# Nanobody variants against a DUF5753 domain-containing protein

The target is a DUF5753 domain-containing protein from Actinomycetes.

Target sequence: MRSEPSRWAQQRPFLLDLCRAWKADLETRGLARSVVVELYPESVRAPTTPWDWWLSFDLDGTEFDALVVPDHSVAVFEDSTGVFDDHVKLGDVPAYLERRMKESRSAPA

Starting nanobody (both chains are numbered sequentially): EVQLVESGGGVVQPGGSLRLSCAASGFTSNRNIDYWYRQAAGIERELIAYILFSGRAWYVDSVKGRFTISRDNSENTMYLQMNSLRAEDTGLYYCARSDLRLFREQRRTGNFTSWGQGTLVTVSS

In silico complex, binder last:
């Protein structure tokens, strides 16, 4: 059996580019003064899970965590509400977060 | 913390079927991603299937159409139905679970995923 390169190593440059694009998109939406989008370091992932690319978003203290799964959809978890969606398309992540932020702001106190 | 125990492994002839079970205990959340991995001797552990919270499943091409991942309505057991087994399917089969509720709390340690100890599947004539 010939060895194959790690799928993780193949995806990392693409995921870093995606984080930069998401940050820029979120910044144009005017939802937050501070927008942080981070790809977690490999040392955070379980070493035996080749698809656990964990990301975090922080928009003025509203936190989301995300996992890009092998079919290139995104599972997003909103920390303060516990809302979870595992059907988010890669291209839809900024719009999804915008909807969640607007819904959180319009909820009764 | 969740504990996972695989069962259902055994010896089967090529073309046969097996159903693996993964029983979870000490955990009641339904915000999980559940996985099956396999490992042949001398090879890195290979992800072969997962099932998302919504019930969406994914399969690696080598098992697609032959294997089916599913989850019990009780939310504490998942299964891997393996049909049309081939010699190259021989290996240790592990279930795993990533708990997204615990993600934020445990991300600094890198321990979001619980693993079973494995069940052996041998496909030989």
């Amino acid at each position: 059996m010939r060895s194959e390169p790690s799928r993780w190593a193949q995806q990392r440059p693409f995921l870093l580019d995606l984080c930069r694009a998401w940050k820029a998109d979120l910044e144009t939406r005017g939802l937050a003064r501070s927008v942080v989008v981070e790809l977690y370091p490999e040392s955070v992932r379980a070493p035996t899970t080749p698809w656990d690319w964990w990301l975090s978003f922080d928009l003025d203290g509203t936190e989301f965590d995300a996992l890009v799964v092998p079919d290139h959809s995104v599972a997003v978890f909103e920390d303060s509400t516990g809302v979870f969606d595992d059907h988010v398309k890669l291209g839809d992540v900024p719009a999804y977060l915008e909807r969640r932020m607007k819904e959180s702001r319009s909820a009764p106190a | 913390e969740v504990q996972l125990v695989e069962s259902g492994g055994g010896v089967v002839q090529p073309g046969g079927s097996l159903r693996l079970s993964c029983a979870a205990s000490g955990f009641t959340s339904n915000r999980n991603i559940d996985y099956w991995y396999r490992q042949a001797a001398g090879i890195e552990r290979e992800l072969i299937a997962y099932i998302l919270f919504s019930g969406r499943a994914w399969y690696v091409d080598s098992v697609k159409g032959r294997f089916t991942i599913s989850r019990d309505n009780s939310e504490n057991t998942m299964y891997l139905q393996m049909n049309s087994l081939r010699a190259e399917d021989t290996g240790l089969y592990y279930c795993a679970r990533s708990d997204l509720r615990l993600f934020r709390e445990q991300r600094r340690t890198g321990n979001f995923t619980s693993w079973g100890q494995g069940t052996l599947v041998t496909v030989s004539s």

All structures and binding effects here are predictions from modelled interfaces, not measurements.

## S54R+T113P

Problem: Is S54R+T113P predicted to be favourable for binding?

Solution: No, it is predicted to be unfavourable, so the starting design remains the parent. In the parent's CDR2, Ser54 hydrogen-bonds to target Asp86 through both side chain and backbone, while Thr113 in CDR3 only grazes the target. Arginine may be too bulky to replace that serine, but the variant cannot be placed reliably, and neither replacement is tested alone.

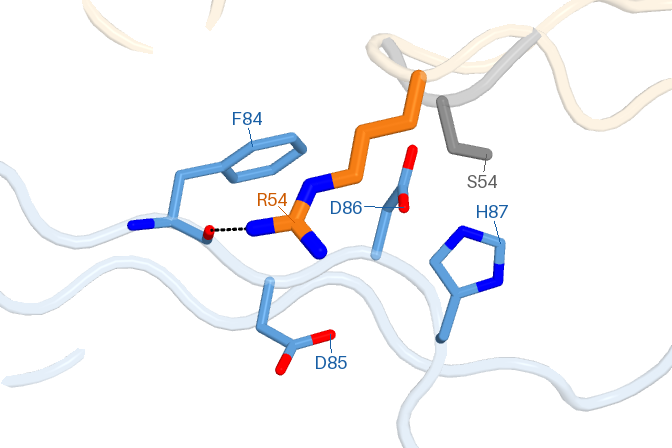
S54R, with the old side chain in gray, the new one in orange and target Phe84, Asp85, Asp86 and His87 in blue. Here and below, any dashes link polar atoms that lie close in one sampled model; a bond that most other predictions lack is treated as absent in the text.

## R31T

Problem: How would you categorise R31T's predicted effect: affinity-enhancing, affinity-reducing or affinity-neutral?

Solution: Affinity-enhancing, by prediction, and this variant becomes the parent. Arg31 in CDR1 lies against target Phe77 and Gly82, hydrogen-bonding to the glycine's backbone. Thr31 instead meets target Phe77 and Phe84. The binder shifts: its Phe53 leaves target Phe84, while its Leu100 gains target Leu67, Ala75 and Phe77. The shorter side chain probably lets the nanobody settle onto this hydrophobic patch.

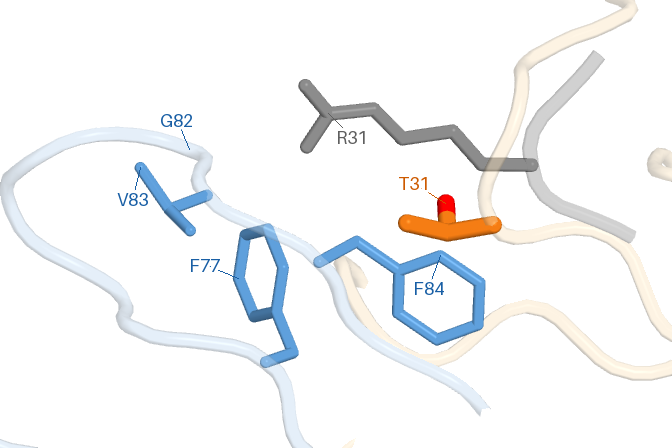
R31T with target Phe77, Gly82, Val83 and Phe84.

## R104L

Problem: Is the predicted effect of R104L on affinity positive, negative or null?

Solution: The predicted effect is strongly negative, and the parent stays. Arg104 in CDR3 forms salt bridges with target Glu63, Asp65 and Asp79, and hydrogen-bonds to target Ser56 and the backbone of Phe57 and Phe64. Leucine offers this acidic site neither charge nor side-chain hydrogen bonds, which may be why the variant finds no dependable binding position.

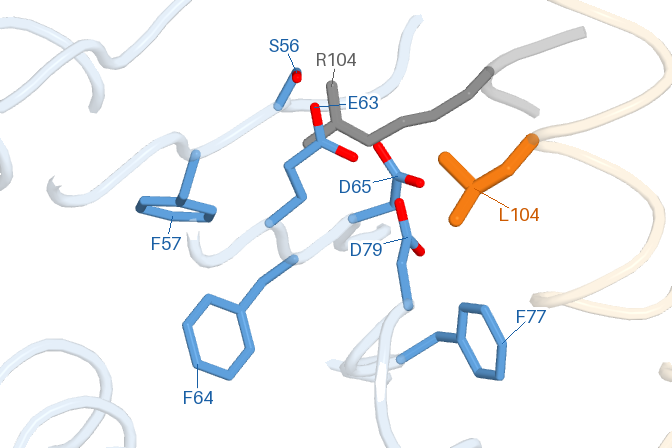
R104L laid onto the parent's pose, with target Ser56, Glu63, Asp65 and Asp79.

## N30P+Y50F

Problem: Would you expect N30P+Y50F to favour binding?

Solution: It is predicted to be neutral and is not kept. Binder position 30 skims target Phe84 either way. In CDR2, Phe50 preserves the tyrosine's packing against target Trp51, Val69 and Pro70, suggesting that the ring matters more than the hydroxyl. Binder Leu100 and Phe103 lose some packing without an evident net cost.

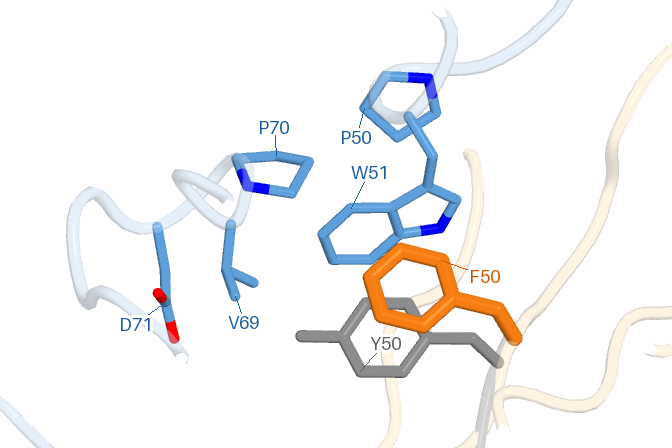
Y50F with target Trp51, Val69 and Pro70.

## R108E

Problem: Is R108E modelled as affinity-enhancing, affinity-reducing or affinity-neutral?

Solution: It is modelled as affinity-neutral, so the parent keeps Arg108. Neither side chain holds a steady contact with the target, which probably explains why this CDR3 position tolerates a charge reversal. Elsewhere, binder Arg107 gains a hydrogen bond to target Tyr40, and binder Leu100 leaves target Ala75.

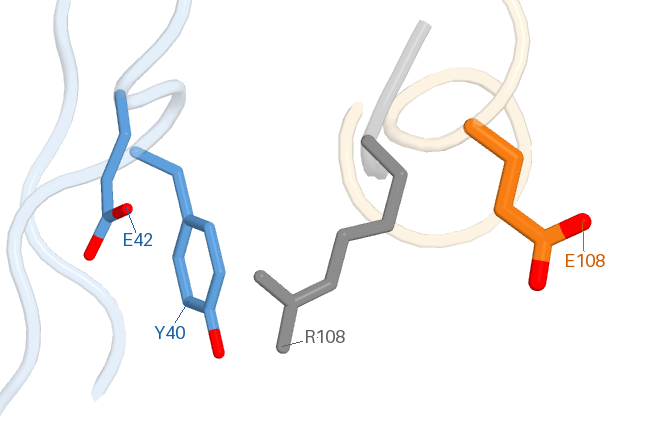
R108E with target Tyr40 and Glu42.

## L100T+R104M

Problem: Does L100T+R104M have a positive, negative or null effect on computed affinity?

Solution: The computed effect is negative, and both replacements are dropped. The parent's Leu100 rests on target Leu67, Ala75, Phe77 and Phe84, a patch likely to suit polar threonine less well. Methionine, although long and flexible, cannot reproduce the salt bridges of binder Arg104. Either could be responsible, and the variant's placement is too uncertain to show new contacts.

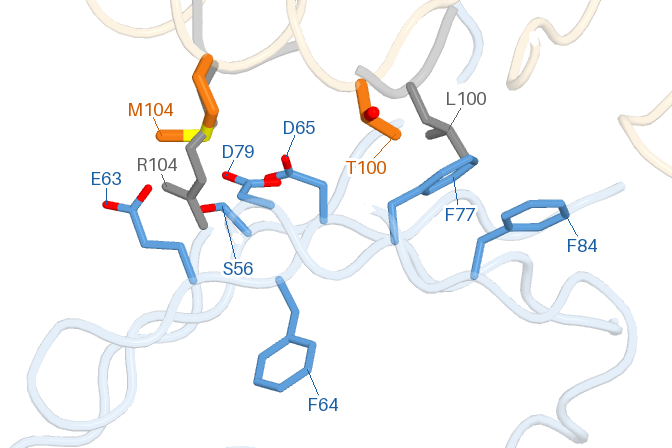
L100T+R104M with target Glu63, Asp65, Phe77, Asp79 and Phe84.

## L52F+W58F+S98I

Problem: Could you say whether L52F+W58F+S98I is favourable for predicted binding?

Solution: Yes, it is predicted to be favourable, and all three replacements enter the parent. In CDR2, Leu52 contacts target Asp86, whereas Phe52 also reaches target Leu67, Val69, Ala75 and Phe84. Binder Phe58 keeps the tryptophan's contact with target Pro70 and adds Val69. In CDR3, Ile98 meets target Pro47, where serine had no steady partner.

As the pose adjusts, binder Ile33 and Leu100 gain target Trp54, and binder Tyr37 trades packing on target Thr49 for a hydrogen bond to the Thr48 backbone. Broader hydrophobic coverage plausibly explains the gain, though no single replacement can be credited.

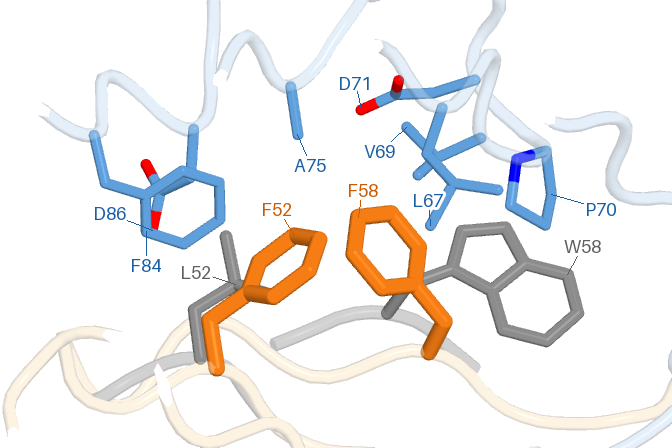
L52F+W58F with target Leu67, Val69, Pro70, Ala75, Phe84 and Asp86.

## F58H

Problem: Which prediction fits F58H: affinity-enhancing, affinity-reducing or affinity-neutral?

Solution: The prediction is affinity-reducing, so the parent keeps Phe58. Its ring spans target Val69 and Pro70, while histidine retains only Val69. A smaller, more polar ring seems a poorer cover for this nonpolar surface.

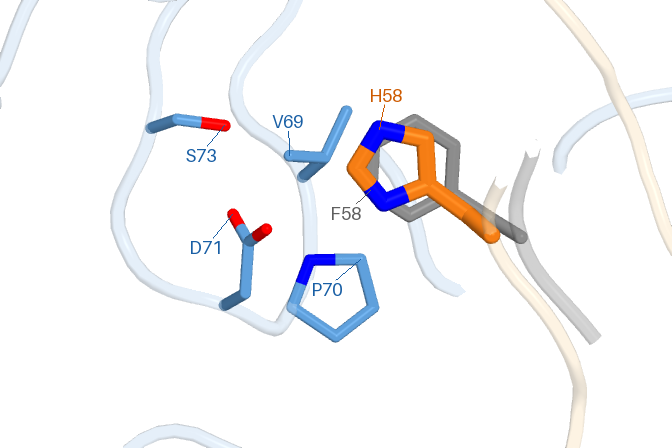
F58H with target Val69, Pro70, Asp71 and Ser73.

## S54K+R56N+F58Y

Problem: Is the expected effect of S54K+R56N+F58Y on affinity positive, negative or null?

Solution: The expected effect is strongly negative, and the parent stands. Its Ser54 hydrogen-bonds to target Asp86. Its Arg56 forms a salt bridge with target Asp71, hydrogen-bonds to Ser73 and the Asp86 backbone, and leans on His87. Asparagine lacks that reach and charge, lysine may crowd the serine's site, and tyrosine adds a hydroxyl to a ring facing nonpolar residues. No reliable pose emerges, and these effects cannot be separated.

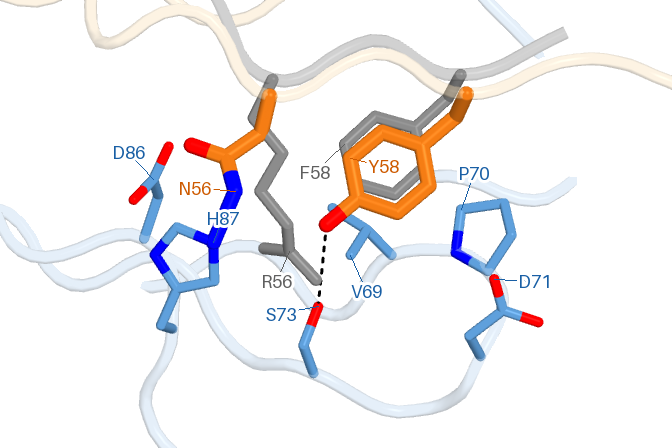
R56N+F58Y with target Val69, Pro70, Asp71, Ser73, Asp86 and His87.

## Y50A+T113P

Problem: Is Y50A+T113P a favourable change for modelled binding?

Solution: No, it is modelled as highly unfavourable and is discarded. Binder Tyr50 covers target Trp51 and Val69, whereas alanine makes no lasting contact. Binder position 113 stays marginal, brushing target Pro50 instead of Ala46. The nanobody shifts, and its Ile33 and Phe52 lose target Trp54 and Leu67, respectively. Removing the ring is a plausible cause, although it is not isolated here.

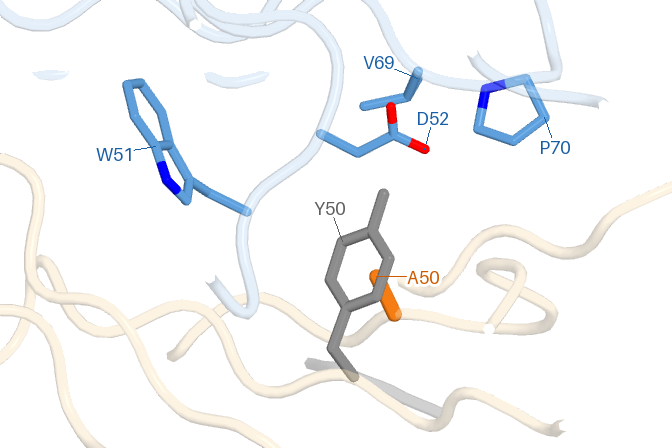
Y50A with target Trp51, Asp52, Val69 and Pro70.

## Y50A+R56N+F103L

Problem: Would you expect Y50A+R56N+F103L to enhance affinity, reduce it or leave it unchanged?

Solution: It is expected to reduce affinity sharply, so the parent stays. In a shifted pose, binder Ala50 touches target Pro50 instead of Trp51 and Val69. Binder Asn56 keeps target His87 but loses the arginine's salt bridge and hydrogen bonds. Binder Leu103 retains target Trp54 and Asp65, exchanging Tyr40 for Trp51 and Leu67. The new packing apparently cannot make up for the lost rings and polar bonds.

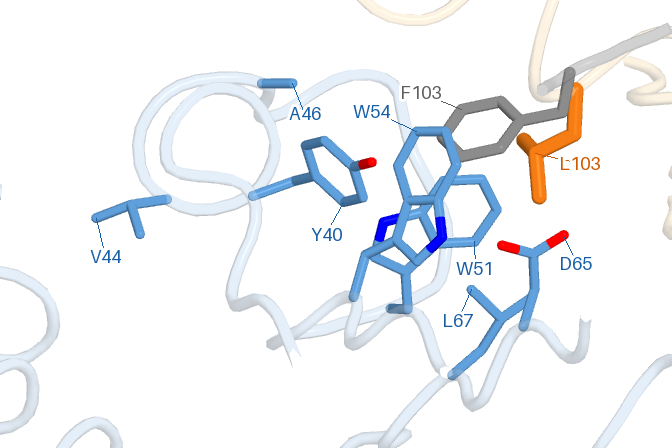
F103L with target Tyr40, Trp51, Trp54, Asp65 and Leu67.

## F103V+R108F

Problem: Is the modelled effect of F103V+R108F on affinity positive, negative or null?

Solution: Negative, as modelled, and neither replacement is kept. Binder Phe103 contacts target Tyr40, Trp54 and Asp65, while valine meets Trp51 and Trp54. Binder position 108, previously just skirting target Val44, now presses against Tyr40, Ser43 and Trp54. However, the pose moves, separating binder Phe52 from target Leu67 and binder Phe58 from target Pro70. The losses may outweigh what the new ring adds.

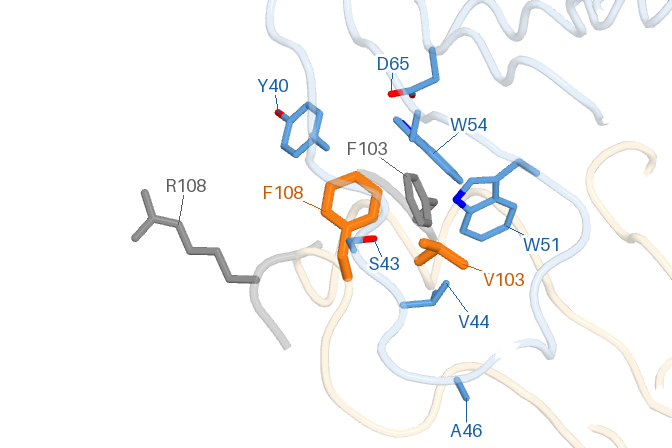
F103V+R108F with target Tyr40, Ser43, Trp51, Trp54 and Asp65.

## R101L

Problem: Is R101L predicted to favour binding?

Solution: No, the prediction is unfavourable, and the parent keeps Arg101. Both side chains at this CDR3 position lie against target Phe77, so the local contact does not explain the result. Farther away, binder Tyr37 loses its hydrogen bond to target Thr48, and binder Phe103 leaves target Tyr40.

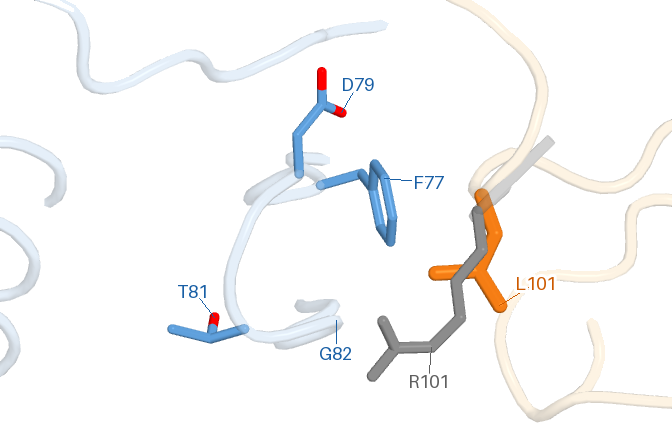
R101L with target Phe77, Asp79, Thr81 and Gly82.

## Y59H

Problem: Is Y59H computed to be affinity-enhancing, affinity-reducing or affinity-neutral?

Solution: It is computed to be affinity-neutral and is not carried forward. Tyr59 in CDR2 hardly reaches target Trp51, and histidine has no steady partner, so the position appears peripheral. Binder Phe58 gains target Asp71, while binder Ile33 loses target Trp54.

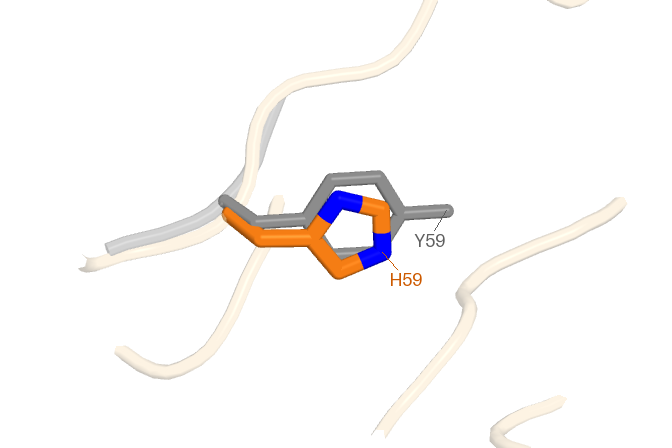
Y59H, with no target residue near enough to draw.

## R101S

Problem: Does R101S have a positive, negative or null effect on predicted affinity?

Solution: The predicted effect is negative, leaving the parent unchanged. Serine keeps only a glancing contact with target Phe77, and binder Ile33 and Phe52 lose target Trp54 and Leu67, respectively. Since leucine preserves the Phe77 contact and also fares worse, arginine's charge may matter, perhaps through nearby target Asp79, although no salt bridge is seen.

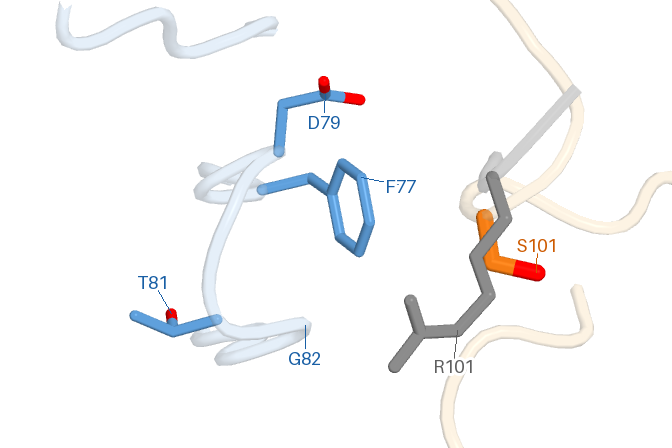
R101S with target Phe77, Asp79, Thr81 and Gly82.

## N30M+T113P

Problem: Would you expect N30M+T113P to be favourable for binding?

Solution: Yes, it is predicted to be favourable and becomes the parent. Binder Met30, like asparagine, only grazes target Phe84. Binder Pro113 sits against target Trp51, whereas threonine merely brushed Ala46. The pose shifts, and framework Tyr37 packs against target Thr48 and Thr49, moving its hydrogen bond to the Thr49 backbone.

Proline's ring suits an aromatic face, but neither replacement is isolated. T113P also appears in poorer variants with S54R and Y50A, so any benefit may depend on its companions.

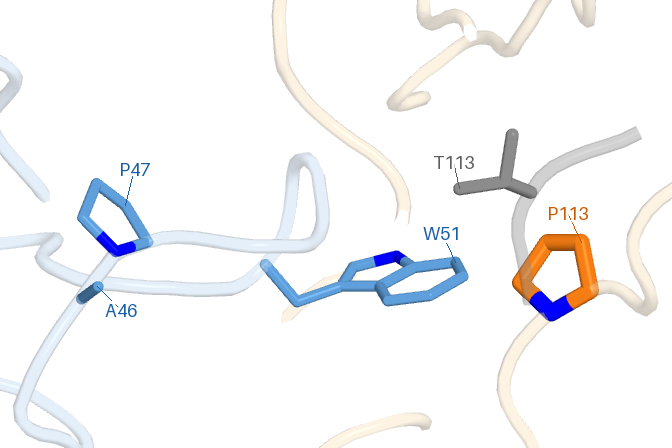
T113P with target Ala46, Pro47 and Trp51.

## M30I+F52M

Problem: How would you categorise the prediction for M30I+F52M: affinity-enhancing, affinity-reducing or affinity-neutral?

Solution: The prediction is strongly affinity-reducing, so the parent stays. Binder Phe52 covers target Val69, Ala75 and Asp86, while methionine meets only Phe84. Binder position 30 loses its faint contact, and a shift in pose costs binder Tyr37 its hydrogen bond to target Thr49. A flexible chain probably fills the ring's site poorly, though M30I may contribute.

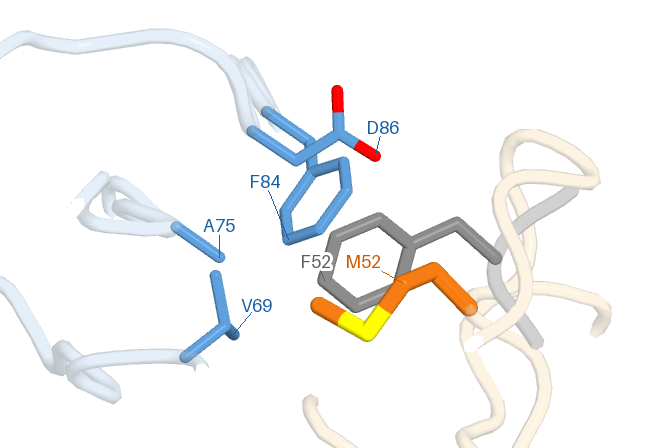
F52M with target Val69, Ala75, Phe84 and Asp86.

## L100S

Problem: Is the computed effect of L100S on affinity positive, negative or null?

Solution: The computed effect is strongly negative, and the parent keeps Leu100. Leucine bridges target Trp54, Phe77 and Phe84, whereas serine reaches only Phe77. Although binder Thr31 picks up target Phe84, the small, polar serine probably leaves this aromatic patch underfilled.

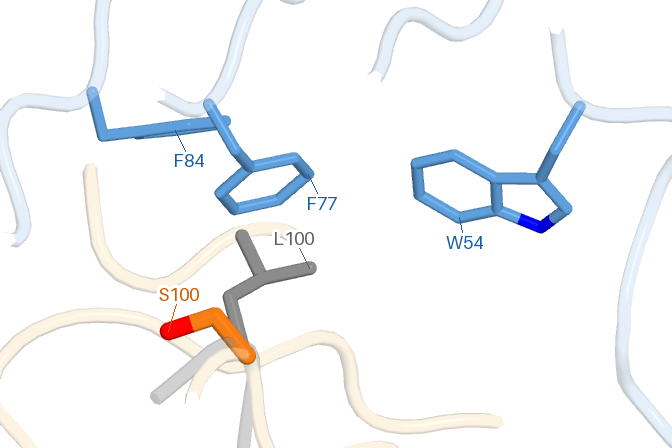
L100S with target Trp54, Phe77 and Phe84.

## N30M+R31T+L52F+W58F+S98I+T113P

The best design carries these replacements and is predicted to bind far better than the start.

Final sequence: EVQLVESGGGVVQPGGSLRLSCAASGFTSMTNIDYWYRQAAGIERELIAYIFFSGRAFYVDSVKGRFTISRDNSENTMYLQMNSLRAEDTGLYYCARIDLRLFREQRRTGNFPSWGQGTLVTVSS

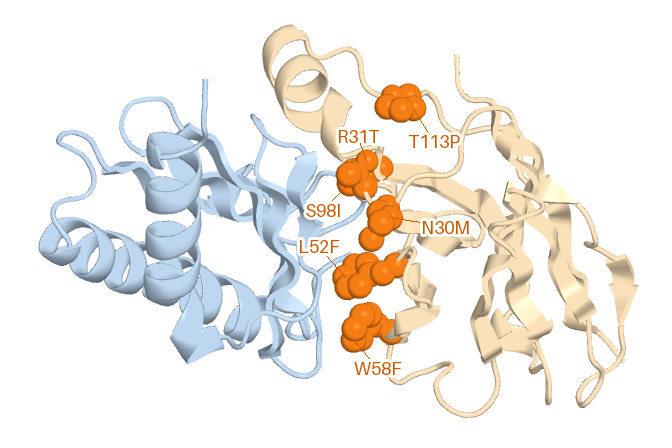
The final complex, with the target pale blue, the binder pale orange and side chains that differ from the start as orange spheres.

## What this target wants from a binder

The predictions favour hydrophobic side chains large enough to cover the target's nonpolar strands. Single replacements support binder Leu100 against target Trp54, Phe77 and Phe84, binder Phe58 against target Val69 and Pro70, and a compact binder Thr31 beside target Phe77. Combined replacements suggest, less directly, aromatic rings at binder positions 50, 52 and 103, with Ile98 and Pro113 against target Trp51.

Around this packing, the predictions favour matched charges and hydrogen bonds, most clearly binder Arg104 facing target Glu63 and Asp65. Binder Arg56 and Ser54 appear to suit target Asp71 and Asp86, and binder Arg101 is preferred for less certain reasons.

For predicted affinity, avoid removing the charge from these arginines, shrinking the hydrophobic side chains or making them polar. Binder positions 59 and 108 tolerate the single replacements tried, without any gain.